# Mutating an antibody against a DUF4242 domain-containing protein

The surface this antibody covers is built mostly from helices, bordered by loops, and mixes charged side chains with hydrophobic patches. It belongs to a DUF4242 domain-containing protein, possibly one domain of a longer chain. All structures and binding changes here are computed predictions, not experimental observations.

Target sequence: MPRYIVERTFPDGLAIPVNDEGAAVCMRVADTNGELGVTWIHSYVSEDKKRTYCVYDGPNPEALRCLADRNGLPIDRITRVTVLDPYFFK

Starting antibody variable domains: VH: QVQLVQSGAEVKKPGASVKVSCKASGYTSTYASIHWVRQAPGQGLEWMGEILLRRGYTNYNEKFNTRVTMTRDTSTSTVYMELSSLRSEDTAVYYCVLIVISGLLYLLFYWGQGTTVTVSS VL: DIQLTQSPSFLSASVGDRVTITCSASTSSRNMEWYQQKPGKAPKLLIYTVSILQSGVPSRFSGSGSGTEFTLTISSLQPEDFATYYCHQEYILRYTFGQGTKLEIK

Here is the predicted structure of the unmutated complex.
């Protein structure tokens, strides 16, 4: 329901192995998100892979902080947002 | 060279409290958690709760929720599990389990040596 | 509530055998682990997230599973593998161990 953008910095770059172990880790993270009532919508990743802008629906920022601690993901900032797109007024 | 060292064995009477410590050293990630698991004599493993070390979030097994408290002391790298209103069925070996996120999203698990708590009249 | 049922509860096997232990769960959460415990010792993690081996665990151990059925396989049993094995699952911040499977030498 509420939507958030979580900004993260990875000094050494974001690297998730493209293999069965990487897939298993991603699925574990997705399971953990759902348990805290957080839905991962998508993420934007910078070209150098050192910055991410992760979009979530969730109940509150504290759930996002708990999720980050559980998954070992850094948080620079959490911003509550609303969507504005070309189809918003249709 | 991760080391988990738990406090020594305890003998308690019913109705008392016990506080078990777990000092975790030798890891470098700030993303770590401590779980507490107990094992009664001749029985299986029972999860009691967890504490996330970065911000101190706790999550307790409902069975123990009114009796268990987990705390941390970041200056000494020590976690404490306190169990109150002890009963004879709380006699068990109590383990702390350190889970460290190593690299991106990989986990390393380390178990303490266990702390025997005996509850007897 | 999470329910984990291991099968079999007791298994007798010979060195060199391929051994499979099953964990049937009430949930499909992939936050699933396998532990080995020898008498008088703390449990040792073998596998987390269904299929990821912890560092230092021999490659003869493997994990798999989909839906609510998860397995631990030992491809060629060694003398040091005789122990009790537990599955463990997390779902909605609730954590449960299976009842254990005792693996003994034939």
């Amino acid at each position: 329901m509420p939507r958030y953008i979580v900004e993260r910095t990875f000094p050494d770059g974001l690297a998730i192995p493209v293999n069965d172990e990487g897939a298993a880790v991603c699925m574990r993270v997705a399971d953990t998100n759902g348990e805290l009532g957080v839905t991962w919508i998508h993420s934007y990743v910078s070209e150098d892979k050192k910055r991410t802008y992760c979009v979530y629906d969730g109940p509150n920022p504290e759930a996002l902080r708990c999720l980050a601690d559980r998954n070992g993901l850094p948080i620079d900032r959490i911003t509550r947002v609303t969507v504005l797109d070309p189809y918003f007024f249709k | 060279q991760v080391q988990l060292v738990q406090s020594g064995a305890e003998v308690k009477k019913p109705g008392a409290s016990v506080k078990v410590s777990c000092k975790a050293s030798g890891y470098t990630s700030t993303y770590a958690s401590i779980h507490w698991v107990r094992q009664a004599p001749g029985q299986g493993l029972e999860w009691m709760g967890e504490i996330l070390l970065r911000r101190g979030y706790t999550n307790y097994n409902e069975k123990f929720n009114t009796r268990v408290t987990m705390t941390r002391d970041t200056s000494t790298s020590t976690v404490y599990m306190e169990l109150s209103s002890l009963r004879s069925e709380d006699t068990a070996v109590y383990y702390c389990v350190l889970i460290v996120i190593s690299g991106l999203l990989y986990l390393l698990f380390y178990w303490g040596q266990g702390t025997t708590v005996t509850v007897s009249s | 509530d999470i329910q984990l049922t291991q099968s079999p509860s007791f298994l007798s096997a010979s060195v060199g055998d391929r051994v499979t232990i099953t964990c049937s769960a009430s949930t499909s959460s992939r936050n699933m682990e396998w532990y080995q415990q020898k008498p008088g010792k703390a449990p040792k993690l073998l596998i987390y997230t269904v299929s990821i081996l912890q560092s230092g665990v021999p490659s003869r151990f493997s994990g798999s599973g989909s839906g609510t059925e998860f397995t631990l396989t030992i491809s060629s049993l060694q003398p040091e593998d005789f122990a009790t094995y537990y599955c463990h699952q997390e779902y909605i911040l609730r954590y449960t161990f299976g009842q254990g499977t005792k693996l003994e030498i034939k």

Residues are numbered sequentially along each chain, not by an antibody numbering scheme. Each candidate was made from the running best, initially the starting design, and compared with it.

Candidate 1. Heavy-chain R54G/Y57F, both in CDR-H2, ranked lower. Heavy-chain Arg54 had rested against target Asp69, while heavy-chain Tyr57 had hydrogen-bonded to target Glu62 and lain across Arg65, Cys66 and Asp69. The candidate could not be placed reliably, so its contacts are unknown. Glycine has no side chain and phenylalanine lacks tyrosine's hydroxyl; either loss could have mattered.

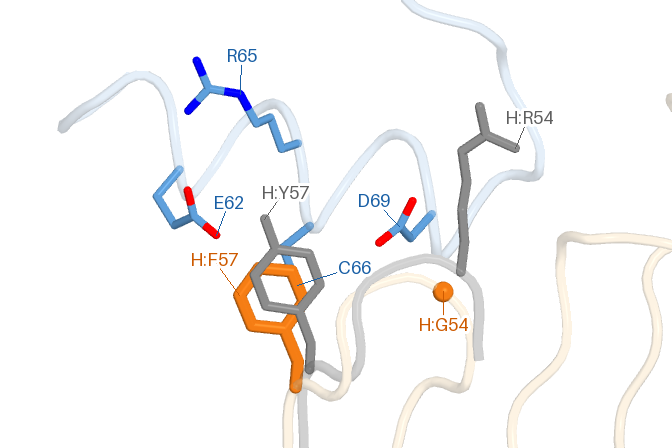
Heavy-chain R54G/Y57F near target Glu62, Arg65, Cys66 and Asp69, with old side chains gray, new ones orange and target residues blue. Here and below, any dashes link polar atoms that lie close in one sampled model; the text counts only contacts that most of the models share.

Candidate 2. Heavy-chain Y31N/L104V was predicted to bind much more weakly. In CDR-H1, Tyr31 had covered target Gly72 and Leu73; in CDR-H3, Leu104 had reached target Phe10 and Leu14. No dependable binding geometry emerged, but both replacements are smaller and may have left hydrophobic surface uncovered.

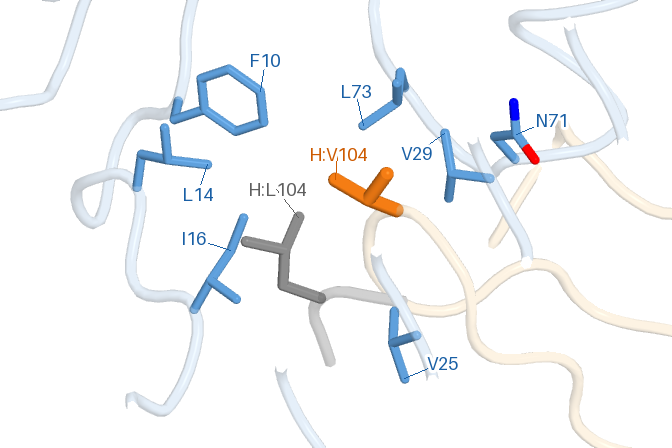
Heavy-chain L104V laid onto the earlier pose, near target Phe10, Leu14, Val25 and Leu73.

Candidate 3. With heavy-chain L52D and light-chain L93E, the modelled interface deteriorated sharply. The CDR-H2 leucine had touched target Asp69 and Arg70, and the CDR-L3 leucine target Leu36 and Arg70. The new arrangement was uncertain. Although acids might seem suited to Arg70, they would also sit near the target's Asp69 and Glu35, and would give up nonpolar contact.

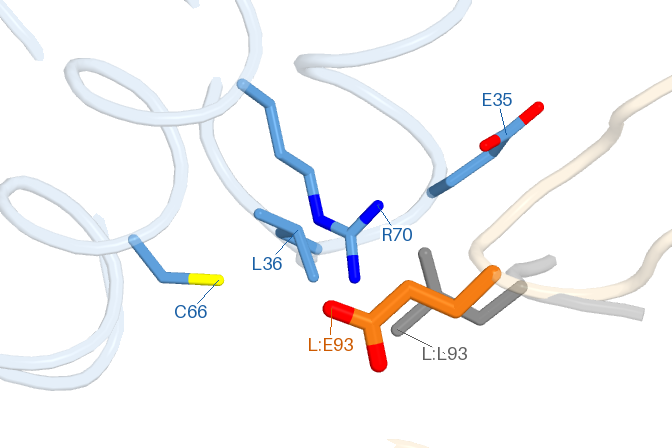
Light-chain L93E laid onto the earlier pose, near target Glu35, Leu36, Cys66 and Arg70.

Candidate 4. Heavy-chain I101F with light-chain L93F ranked lower. Ile101, in CDR-H3, had sat against target Asn71 and Gly72, and light-chain Leu93 against target Leu36 and Arg70. Phenylalanine keeps both sites hydrophobic, so its bulk may have been the problem, though there was no trustworthy pose to confirm this.

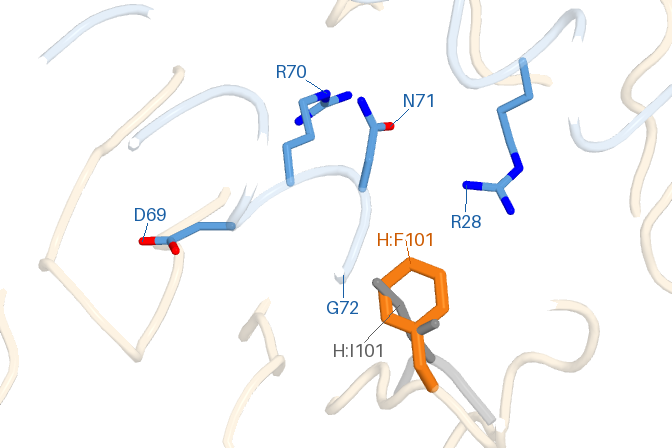
Heavy-chain I101F beside target Arg70, Asn71 and Gly72.

Candidate 5. Heavy-chain E50M with light-chain S29T was predicted to impair binding severely. Glu50, in CDR-H2, had formed a salt bridge with target Arg70, whereas Ser29, in CDR-L1, had no consistent target contact. The complex was unresolved. Methionine cannot form that salt bridge, making it the likelier cause, although it was never tested alone.

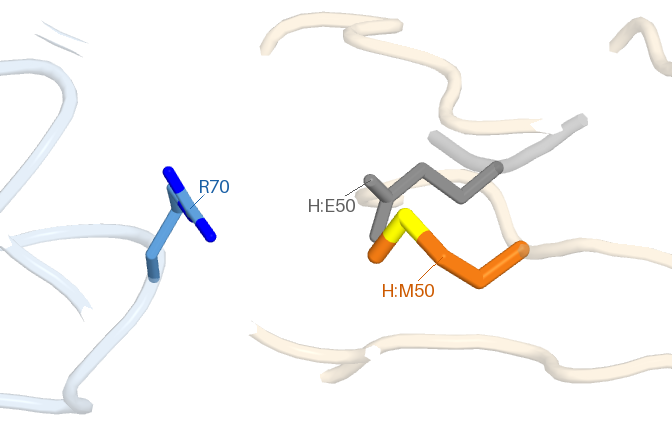
Heavy-chain E50M next to target Arg70.

Candidate 6. Combining heavy-chain Y31L and light-chain T49D gave a far lower ranking. This removed the heavy-chain ring over target Gly72 and Leu73, and put a charge in CDR-L2 where threonine had touched target Ala24. Placement was unreliable, but leucine may cover the loop poorly, and aspartate may be unwelcome near the target's Glu21.

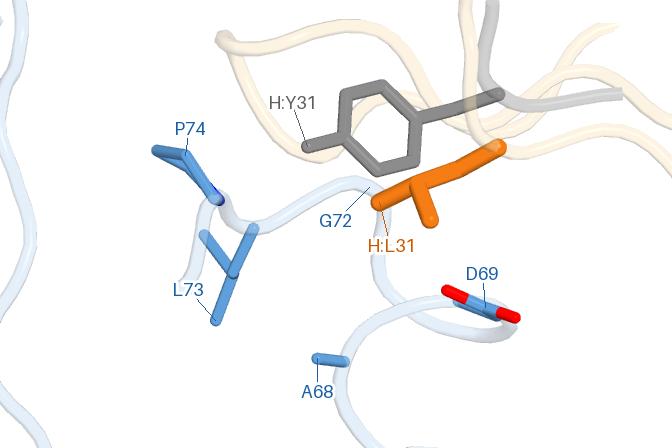
Heavy-chain Y31L laid onto the earlier pose, near target Asp69, Gly72, Leu73 and Pro74.

Candidate 7. Heavy-chain Y31F with light-chain I52H was predicted to bind more weakly. Phenylalanine retained the ring that had met target Gly72 and Leu73, while the CDR-L2 isoleucine had only grazed target Glu21 and Ala24. The old contacts offer no clear explanation, and the new ones could not be established.

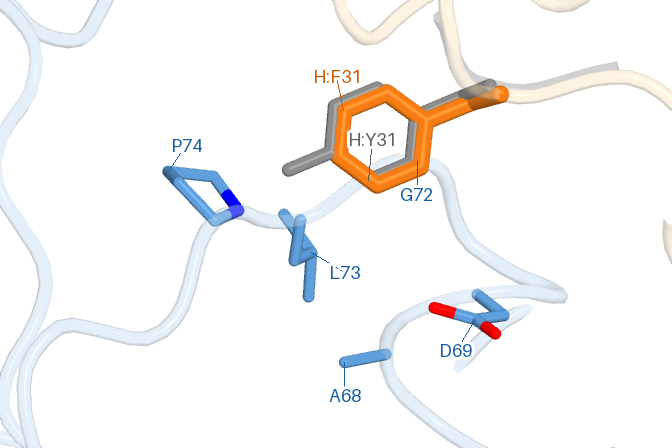
Heavy-chain Y31F beside target Asp69, Gly72, Leu73 and Pro74.

Candidate 8. Heavy-chain I101T/L105M, both in CDR-H3, ranked higher and became the running best. Threonine kept isoleucine's contacts with target Asn71 and Gly72, and methionine kept leucine's with target Val25. Elsewhere, heavy-chain Leu104 gained target Val29 and light-chain Asn31 gained target Arg28, while heavy-chain Tyr57 lost Arg65. A small polar residue and a flexible hydrophobic one may together have let the loop settle better.

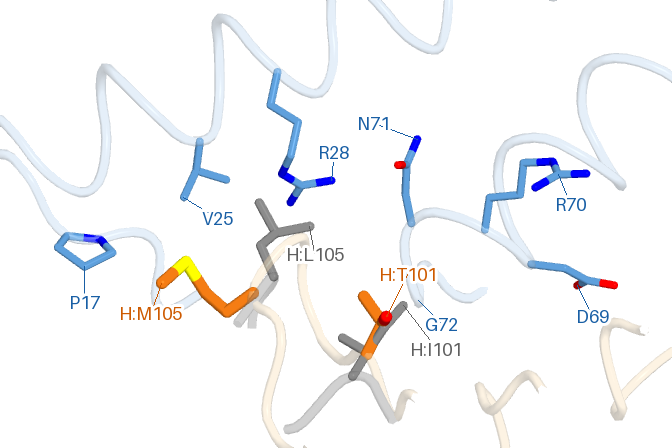
Heavy-chain I101T/L105M among target Pro17, Val25, Asn71 and Gly72.

Candidate 9. The modelled interface deteriorated greatly with heavy-chain L52Q/R55E. In CDR-H2, Leu52 had contacted target Asp69 and Arg70, and Arg55 had made a salt bridge to Asp69 despite lying near the target's positive Arg65. No convincing pose was found. Reversing the charge probably turned attraction to Asp69 into repulsion, and glutamine, like aspartate earlier, made heavy-chain position 52 polar.

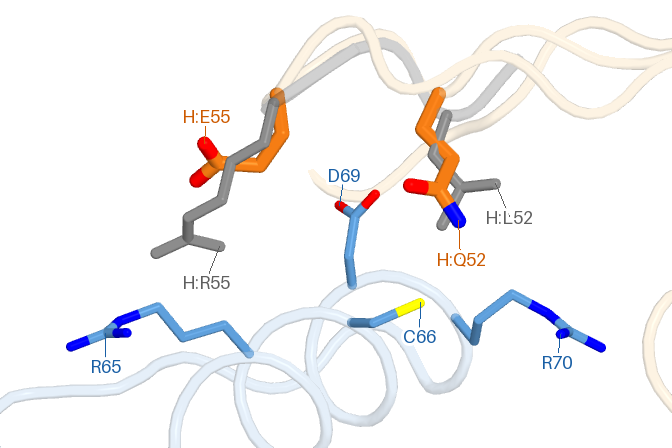
Heavy-chain L52Q/R55E near target Arg65, Cys66, Asp69 and Arg70.

Candidate 10. Heavy-chain Y106R with light-chain I92K was predicted to improve binding, and both were carried forward. In CDR-H3, a tyrosine that had touched and hydrogen-bonded to target Arg28 gave way to a like charge near it. In CDR-L3, lysine stayed against target Glu35 but lost isoleucine's backbone hydrogen bond. Light-chain Asn31 and Thr49 also lost Arg28, while heavy-chain Met105 gained target Pro17 and Glu21. Those gains and a positive charge near Glu35 may have helped, but the contacts explain the result poorly.

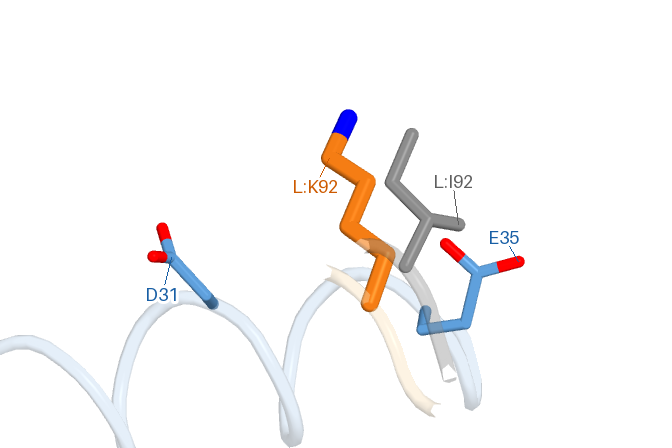
Light-chain I92K near target Asp31 and Glu35, with the old binder laid onto the new pose.

Candidate 11. Heavy-chain G103N/M105I, in CDR-H3, ranked about the same, leaving the running best in place. Asparagine preserved glycine's backbone-to-backbone hydrogen bond with target Gly72 and added contact with Phe10. Isoleucine kept target Pro17 but lost methionine's reach to Glu21 and Val25. Light-chain Tyr91 and Lys92 picked up target Asp31, so gains and losses may have cancelled.

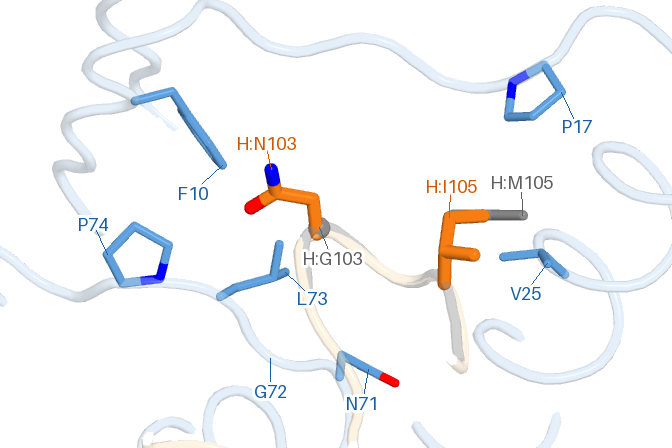
Heavy-chain G103N/M105I near target Phe10, Pro17, Val25 and Gly72.

Candidate 12. Heavy-chain Y31K with light-chain L93R ranked far lower. By then the heavy-chain tyrosine covered target Asp69, Gly72 and Leu73, and the light-chain leucine met target Thr32, Glu35 and Arg70. The binding geometry became uncertain. Nearby acids apparently did not compensate for losing these shapes, and the new arginine may have repelled target Arg70.

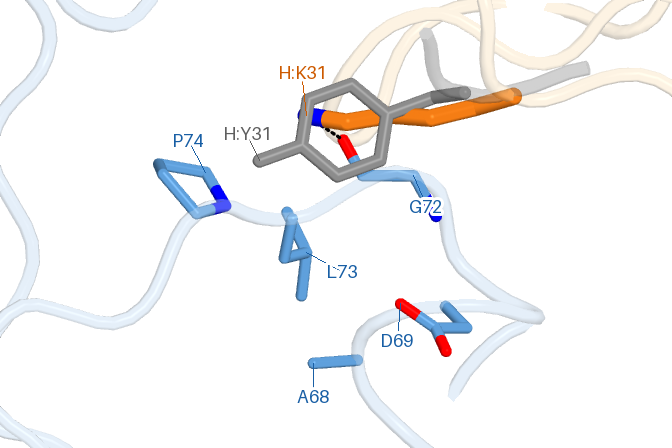
Heavy-chain Y31K beside target Asp69, Gly72, Leu73 and Pro74.

Candidate 13. Heavy-chain R54Y with light-chain K92R was predicted to bind more tightly and became the running best. Tyrosine stayed against target Asp69, giving up a salt bridge that heavy-chain Arg54 had acquired, while heavy-chain Arg55 gained a backbone hydrogen bond there. Light-chain Lys92 had simply touched target Glu35; arginine formed a salt bridge with it, contacted Asp31 and hydrogen-bonded to the backbone of Asp31 and Gly34. Light-chain Tyr91 also reached Asp31. Arginine's several hydrogen-bond donors plausibly explain the gain, though tyrosine may share the credit.

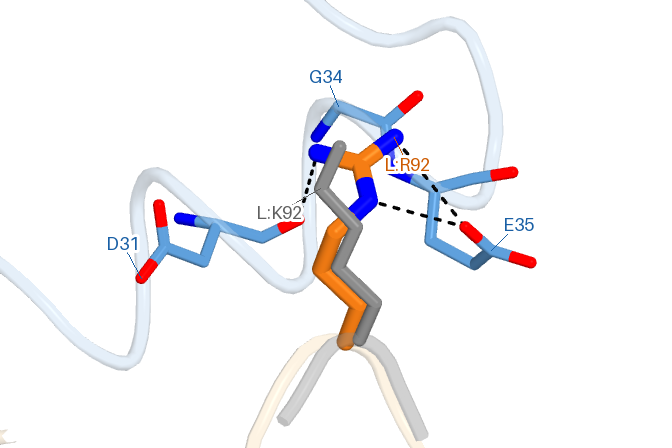
Light-chain K92R near target Asp31, Gly34 and Glu35.

Candidate 14. Heavy-chain Y54P/T101D was predicted to impair binding greatly. Proline still touched target Asp69, but heavy-chain Arg55 lost its backbone hydrogen bond to that residue. Where threonine had sat against target Asn71 and Gly72, aspartate only brushed them and Arg70. Proline may have distorted CDR-H2, and a charge may be costly to bury at heavy-chain position 101.

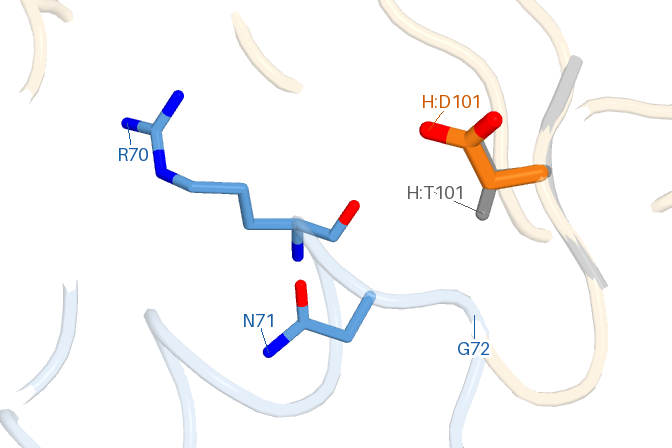
Heavy-chain T101D beside target Arg70, Asn71 and Gly72.

Candidate 15. Heavy-chain Y57W/G103Y ranked much lower. Tryptophan touched target Glu62 and Cys66 but lost tyrosine's hydrogen bond to Glu62 and its contacts with Arg65 and Asp69. The CDR-H3 tyrosine, like asparagine before it, kept the backbone bond to target Gly72 and reached Phe10. Heavy-chain Arg55 lost its backbone bond to Asp69, and heavy-chain Arg106 came close to target Arg28. The weakened CDR-H2 contacts are a plausible cause, though added bulk in CDR-H3 cannot be excluded.

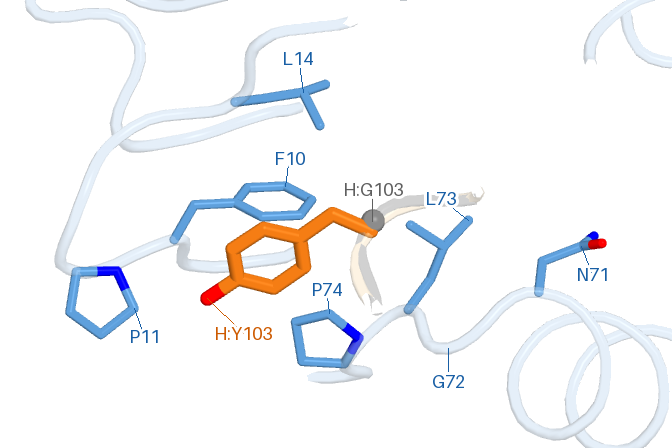
Heavy-chain G103Y near target Phe10, Leu14, Gly72 and Leu73.

The overall best was candidate 13, carrying heavy-chain R54Y/I101T/L105M/Y106R and light-chain I92R. It ranked far higher than the start, with moderate confidence in its predicted interface.

Final sequences: VH: QVQLVQSGAEVKKPGASVKVSCKASGYTSTYASIHWVRQAPGQGLEWMGEILLYRGYTNYNEKFNTRVTMTRDTSTSTVYMELSSLRSEDTAVYYCVLIVTSGLMRLLFYWGQGTTVTVSS VL: DIQLTQSPSFLSASVGDRVTITCSASTSSRNMEWYQQKPGKAPKLLIYTVSILQSGVPSRFSGSGSGTEFTLTISSLQPEDFATYYCHQEYRLRYTFGQGTKLEIK

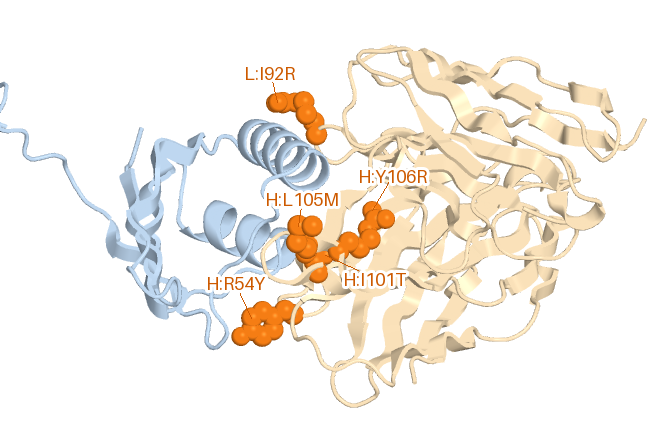
The final complex, with the target pale blue, the antibody pale orange and side chains that differ from the start as orange spheres.

Because mutations came in pairs, individual preferences remain inferences. Along the target's Glu62–Arg70 stretch, the predictions favor heavy-chain Glu50 opposite Arg70, heavy-chain Arg55 opposite Asp69 and heavy-chain Tyr57 donating its hydroxyl to Glu62, supported by heavy-chain Leu52 and Tyr54. Around target Asn71–Leu73, they favor tyrosine at heavy-chain position 31, a compact uncharged residue at 101 and backbone hydrogen bonds from 103 and 104. Hydrophobic heavy-chain Leu104 and Met105 cover target Ile16, Pro17 and Val25.

On the light chain, the predictions favor arginine at 92 facing target Asp31 and Glu35, with leucine at 93 beside target Leu36 and Arg70; light-chain Glu90 also ended up paired with target Arg28. They argue against removing the heavy-chain charges at 50 and 55, replacing heavy-chain Tyr31 or Tyr57, making heavy-chain Leu52 polar, putting bulk or charge at heavy-chain 101 or light-chain 93, and placing glycine or proline at heavy-chain 54.